A tryptophan sits partway along a helix near the end of this target's sequence, with two phenylalanines following on the next turns. The target is a bacteriophage T5 Orf172 DNA-binding domain-containing protein from a Poribacteria bacterium, and the binder is a helical miniprotein of 82 residues. Every structure and binding effect described here comes from computation rather than measurement.

Target sequence: MGCVYILENPAMPDLIKIGQTGGTAQVCADELYTTGVPLPFKIVHEYPCENHAQLGRAIHQKLAPHRYDQNREFFEYPADDAYQLLRDLEDRSYRRWTSHFLTRFKKKAETP

Starting binder: SNNGYGISDEEFKEMLEELEEKFERVKRGAAKGNFNEKFAEQLIEAAEELIKKFKEKGSDDKELMERMEKLLKELKELKAAQ

Predicted starting complex, target first:
Amino acid sequence: MGCVYILENPAMPDLIKIGQTGGTAQVCADELYTTGVPLPFKIVHEYPCENHAQLGRAIHQKLAPHRYDQNREFFEYPADDAYQLLRDLEDRSYRRWTSHFLTRFKKKAETP
Amino acid sequence: SNNGYGISDEEFKEMLEELEEKFERVKRGAAKGNFNEKFAEQLIEAAEELIKKFKEKGSDDKELMERMEKLLKELKELKAAQ
């Protein structure tokens, strides 16, 4: 099980980084602490999920209007709102699966 | 009953396996501090409907019925433990 993660950096107070990994958010945050940044990234949210690559792409698409630089994964957006959006996106996917599952009983009952 | 008509025992078993896979996903999420209560409630509803339809079909596969009821029990226990 991987995750979608949301990072903050105190040197960039208006920005969050949203990424995904098959590992842990801590490994990704540690890798980002290079000589190019003045302070370590902090993990604000770590959202465990098995579809982390797909969910990561989905939230990047949803937050595209808030992307700070089109070549980077930084967004001018509140971290807690982004976390709620992750939950909502995954819940929509699960609700769709559940609806399709239950519809199988209706289709069989309606067939002569 | 007409509600179970046309769904084979093999199809019921496949549907049960789908529910079992989703339950394992919910369990793994809960173990990592991400319990999806809404999805757990949906799985309970789906398991209840599966059991209802399997009973209406009149199948005598007691092993499959026991697996379905075990899944429902475990789902409810997981939700209650949160």

The target's aromatic residues are Trp97, Phe101 and Phe105, and the binder lays its first two helices against them. Around them, the binder pairs charges with the target's Arg104 and Glu50 and makes hydrogen bonds to Asp91, Thr98 and the backbone of Pro48. Each trial makes one substitution in the current lead, which is initially the starting binder.

The first trial is Ala46Leu, in the binder's second helix, and predicted binding holds. Alanine touches only the target's Phe101, while leucine also reaches Trp97, Thr98 and Leu102. Elsewhere, the binder's Glu14 pairs with the target's Arg104, and its Glu49 leaves Leu102. The wider reach brings no net gain, so alanine stays.

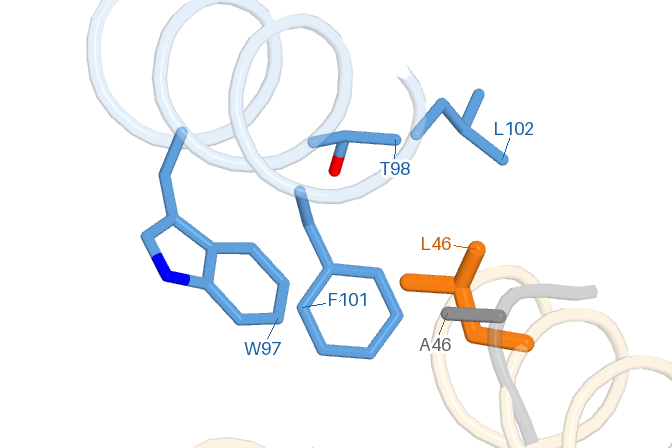
Ala46Leu beside the target's Trp97, Thr98, Phe101 and Leu102, with the old side chain in gray, the new one in orange and target residues in blue. Dashes in these pictures mark polar contacts in a single prediction; the discussion ignores those that don't recur across predictions.

Putting Ile7Met into the binder's opening loop should make binding no different. Both side chains rest on the target's Phe105, which seems to accept a branched or an unbranched greasy partner here. Isoleucine is kept.

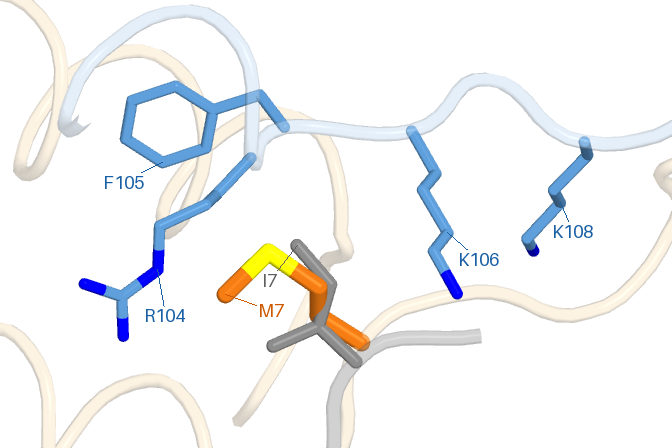
Ile7Met with the target's Arg104, Phe105, Lys106 and Lys108.

The binder bearing Tyr5Asp, in the same loop, is predicted to perform like the current lead. Neither side chain holds a steady contact with the target, which may be why so large a change in chemistry matters so little. A salt bridge appears between the binder's Lys38 and the target's Asp91, but the substitution is not adopted.

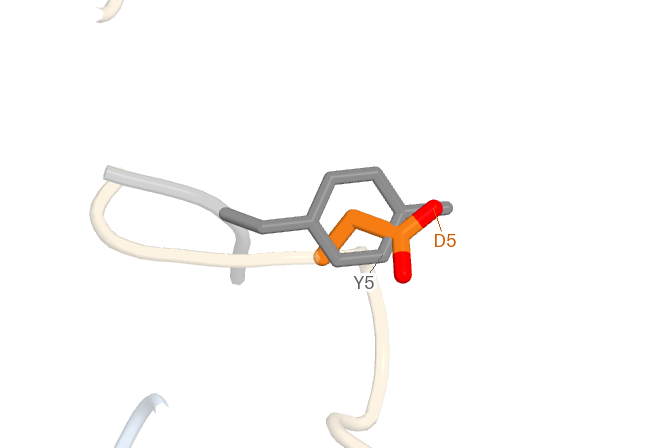
Tyr5Asp, with no target residue close enough to draw.

The calculations indicate that Met15Phe, in the first helix, favors complex formation. Methionine lies against the target's Phe101, Arg104 and Phe105, and phenylalanine keeps these partners while adding Lys108. Nearby binder residues engage too: Tyr5 with the target's Pro112, Ile7 with Ala109, and Phe12 with Phe105. A rigid ring plausibly suits this pocket of aromatic rings and long side chains, and may help seat its neighbors. This design becomes the current lead.

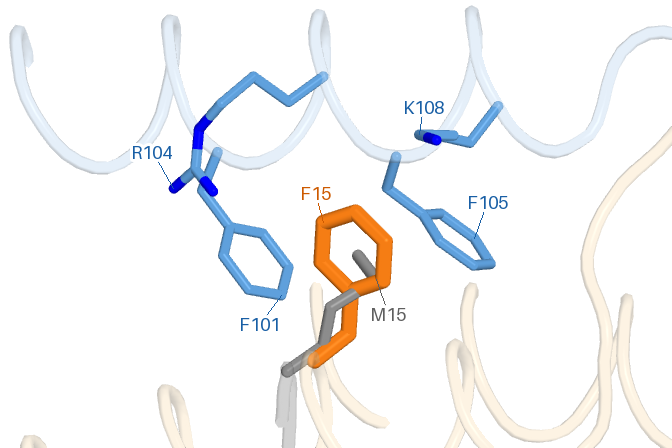
Met15Phe among the target's Phe101, Arg104, Phe105 and Lys108.

Ala46Leu returns, now alongside Phe15, and modelled binding is about the same. Leucine again spreads beyond the target's Phe101 to Trp97, Thr98 and Leu102. However, the binder's Leu19 loses Trp97 and its Leu50 loses Phe101, suggesting that the extra bulk trades one set of contacts for another. Alanine remains.

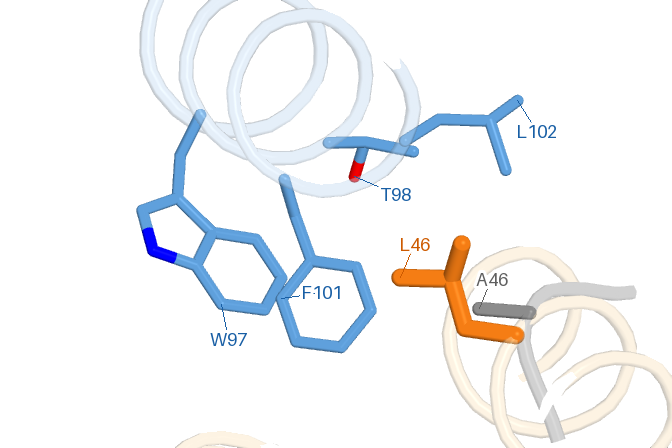
Ala46Leu with the target's Trp97, Thr98, Phe101 and Leu102.

With Glu63Ala, in the binder's third helix, binding is expected to be neither tighter nor weaker. The position has no lasting contact with the target before or after, so the charge appears dispensable for binding. The current lead is unchanged.

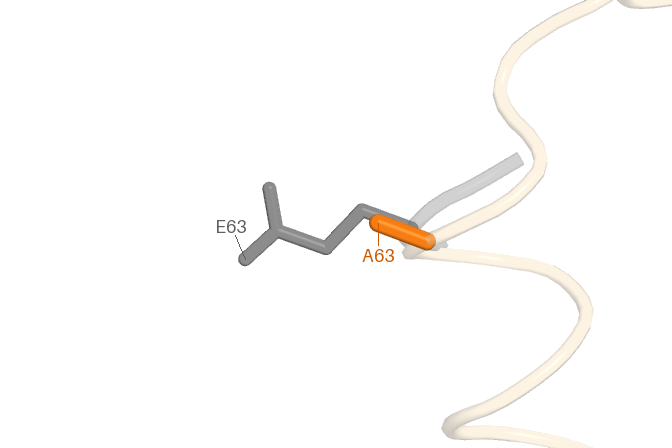
Glu63Ala, with no target residue within drawing range.

The binder carrying Lys22Leu, in the first helix, falls far below the current lead in the predictions. Both residues lie against the target's Trp97, although with leucine the binder's Phe15 loses Lys108 and its Leu50 loses Phe101. These shifts do not clearly explain so large a drop. One possibility is that lysine's flexible chain can drape over the indole ring with its charged tip in water, something a short, branched leucine cannot do. Lysine is retained.

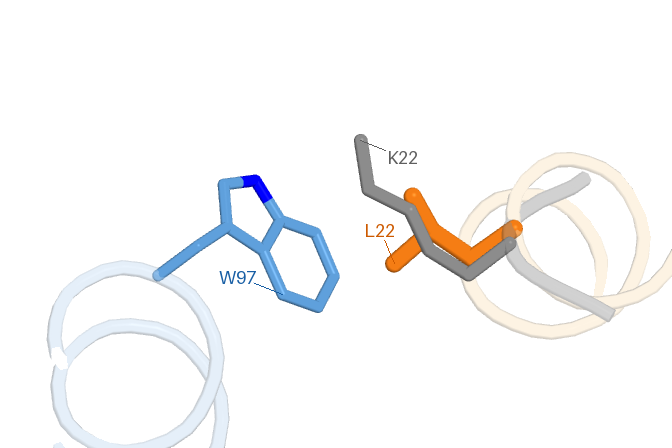
Lys22Leu next to the target's Trp97.

Leu19Tyr, one turn back along that helix, is computed to strongly disfavor complex formation. Leucine nestles against the target's Trp97 and Phe101, while the tyrosine variant cannot be placed on the target with confidence. The larger ring and its polar hydroxyl probably fit poorly in this greasy space, so leucine stays.

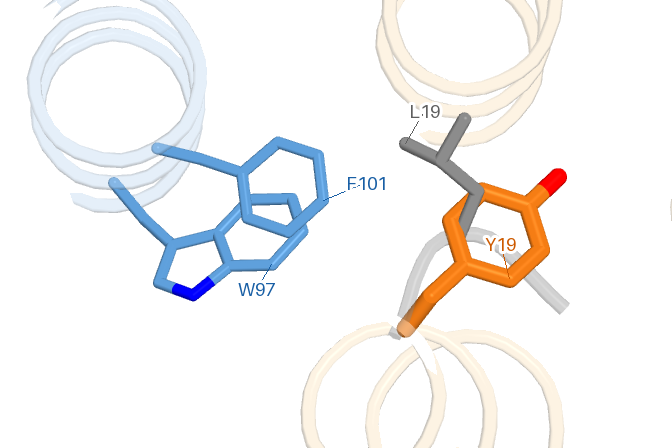
Leu19Tyr by the target's Trp97 and Phe101.

Predicted binding with Glu18Trp, also in the first helix, worsens sharply. Glutamate leans on the target's Phe101 and forms a salt bridge with Arg104. Tryptophan cannot supply that charge pair, and the variant has no reliable bound structure. Lost charge, added bulk or both could be responsible, and the substitution is dropped.

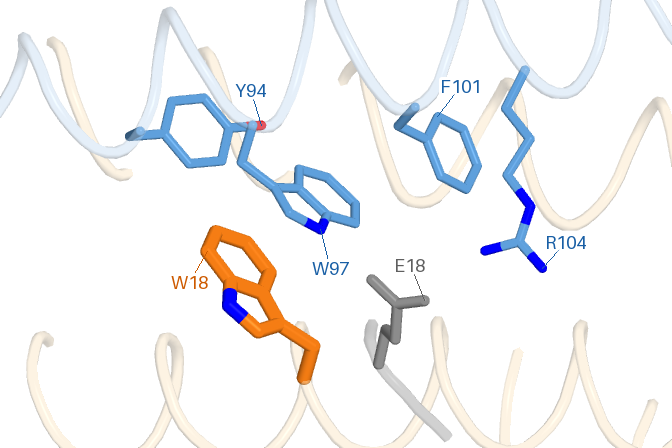
Glu18Trp with the target's Tyr94, Trp97, Phe101 and Arg104.

Adding Gly29Leu, toward the end of the first helix, should make binding tighter. Glycine only grazes the target's Met1, whereas leucine settles against Met1, Pro48 and Cys49. It likely covers a nonpolar patch that glycine leaves open, and replacing a glycine may also steady the helix. The current lead now carries both Phe15 and Leu29.

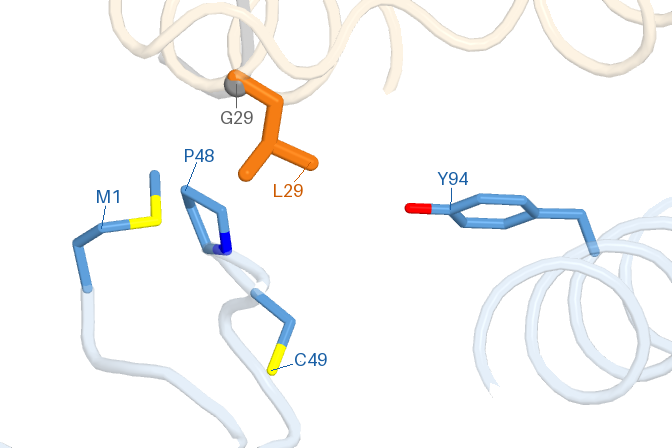
Gly29Leu near the target's Met1, Pro48, Cys49 and Tyr94.

The binder with Lys38Gln, in the second helix, is predicted to match the current lead. Lysine forms a salt bridge with the target's Asp91, while glutamine merely brushes Asp91 and Arg95. Far away, a backbone hydrogen bond appears between the binder's Gly6 and the target's Thr111. The salt bridge is either worth little or offset by that bond, and lysine is kept.

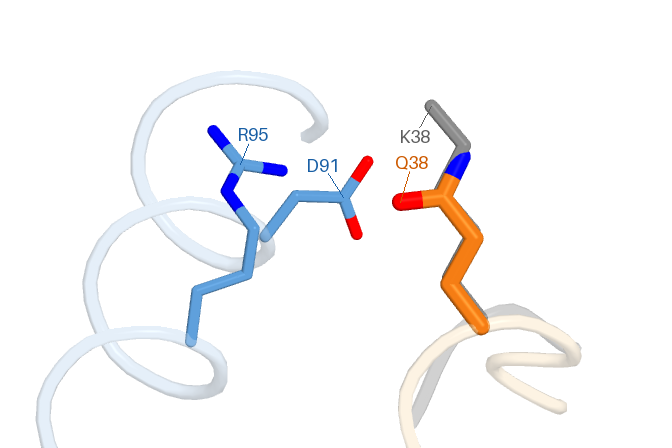
Lys38Gln with the target's Asp91 and Arg95.

In the calculations, Glu18Phe weighs heavily against complex formation. As with tryptophan, the ring replaces a glutamate that touches the target's Phe101 and pairs with Arg104, and no trustworthy binding arrangement emerges. The two results suggest that this position needs its negative charge, its slimmer shape or both. Glutamate stays.

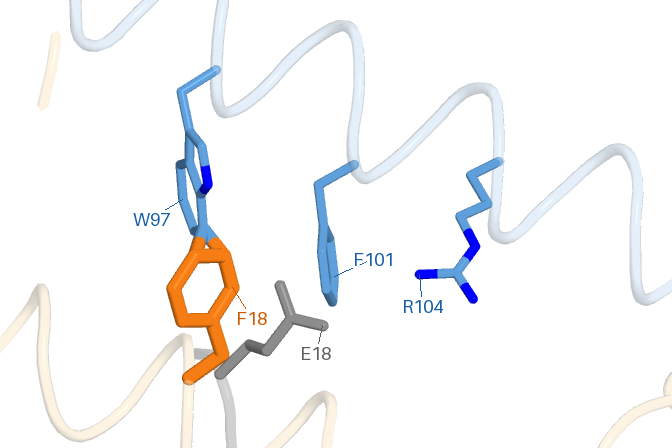
Glu18Phe alongside the target's Trp97, Phe101 and Arg104.

Modelled binding with Leu50Arg, in the second helix, is far worse. Leucine sits against the target's Phe101 and Phe105, and with arginine the position of the binder becomes uncertain. Forcing a long, charged side chain into this hydrophobic contact is probably costly, so leucine remains.

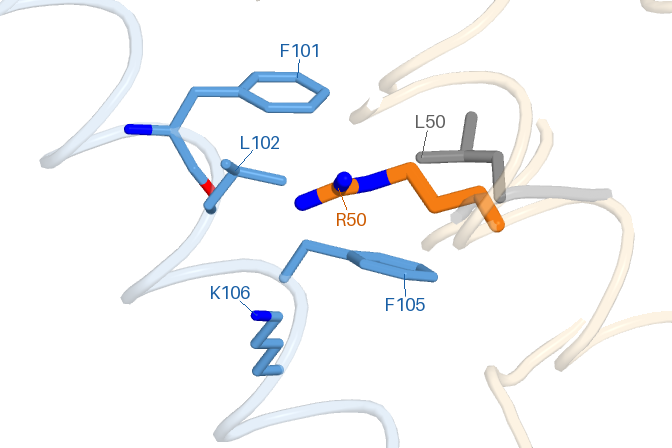
Leu50Arg overlaid on the earlier design's pose, with the target's Phe101, Leu102, Phe105 and Lys106.

Introducing Phe15Ile is expected to weaken binding. Isoleucine keeps the target's Phe101, Arg104 and Phe105 but misses Lys108. The binder's Ile7 also loses Ala109, Phe12 loses Phe105 and Glu49 loses Lys106, though Glu18 picks up Trp97. Much of what arrived with phenylalanine is undone, which suggests that the ring's size and shape matter beyond simple hydrophobicity. Phenylalanine is retained.

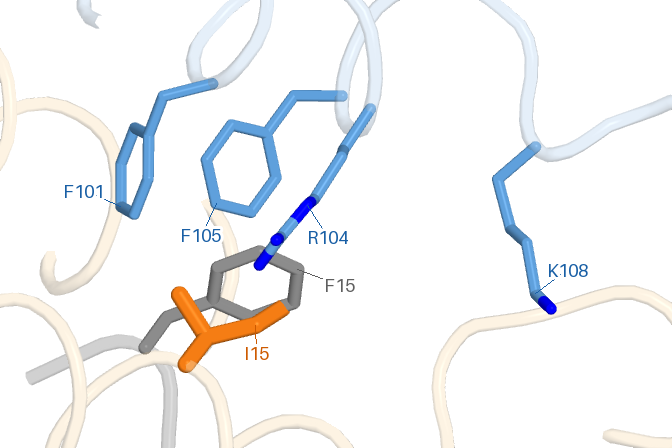
Phe15Ile among the target's Phe101, Arg104, Phe105 and Lys108.

The binder bearing Leu29Val is predicted to do about as well as the current lead. Valine keeps the target's Met1 but no longer reaches Pro48 or Cys49. The earlier gain over glycine may therefore owe more to covering Met1, or to a less flexible backbone, than to leucine's longer reach. Leucine carries forward.

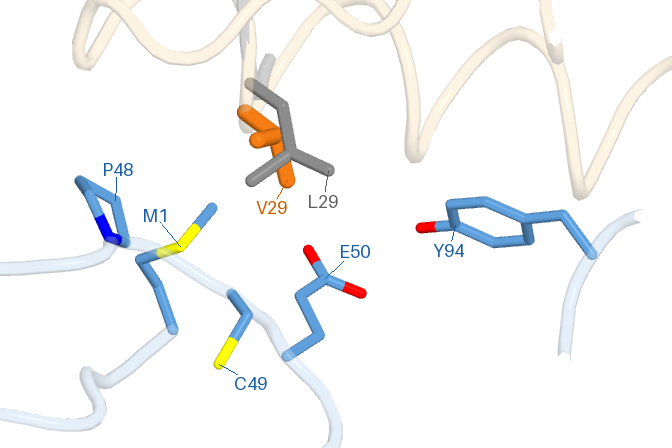
Leu29Val with the target's Met1, Pro48, Cys49, Glu50 and Tyr94.

Lys53Phe, in the second helix, is computed to be neutral toward complex formation. Both side chains contact the target's Phe105 and Ala109, while the binder's Glu49 shifts from Phe105 and Lys106 to Leu102. Lysine's hydrocarbon stem seems to serve as well as a ring here, and it stays.

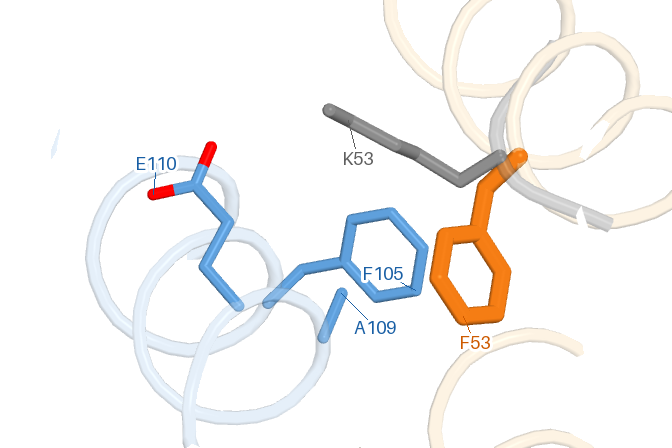
Lys53Phe beside the target's Phe105, Ala109 and Glu110.

The best design overall combines Met15Phe and Gly29Leu. It is predicted to bind far better than the starting binder, with a confidently modelled interface.

Final binder: SNNGYGISDEEFKEFLEELEEKFERVKRLAAKGNFNEKFAEQLIEAAEELIKKFKEKGSDDKELMERMEKLLKELKELKAAQ

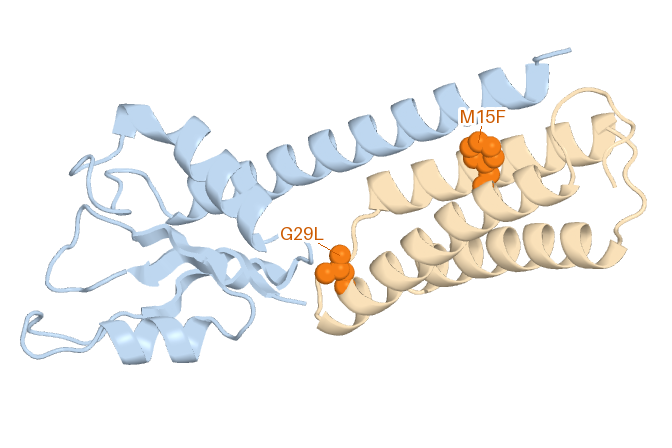
The whole final complex, with the target in pale blue, the binder in pale orange and the side chains that differ from the start as orange spheres.

The predictions favor a binder that closely covers the target's Trp97, Phe101 and Phe105. On the binder, that means phenylalanine at position 15 and leucines at 19 and 50, flanked by Glu18 to pair with the target's Arg104 and Lys22 to lie against Trp97. They also favor a nonpolar side chain at position 29, either leucine or valine, against the target's Met1. Binder positions 5, 7, 38, 46, 53 and 63 tolerate the substitutions tried without benefiting from them.

The choices to avoid, by the same predictions, are aromatic rings at binder position 18, tyrosine at 19, leucine at 22, arginine at 50 and, less severely, isoleucine at 15. Even on this aromatic surface, extra bulk or hydrophobicity appears to help only where the side chain suits the particular space available.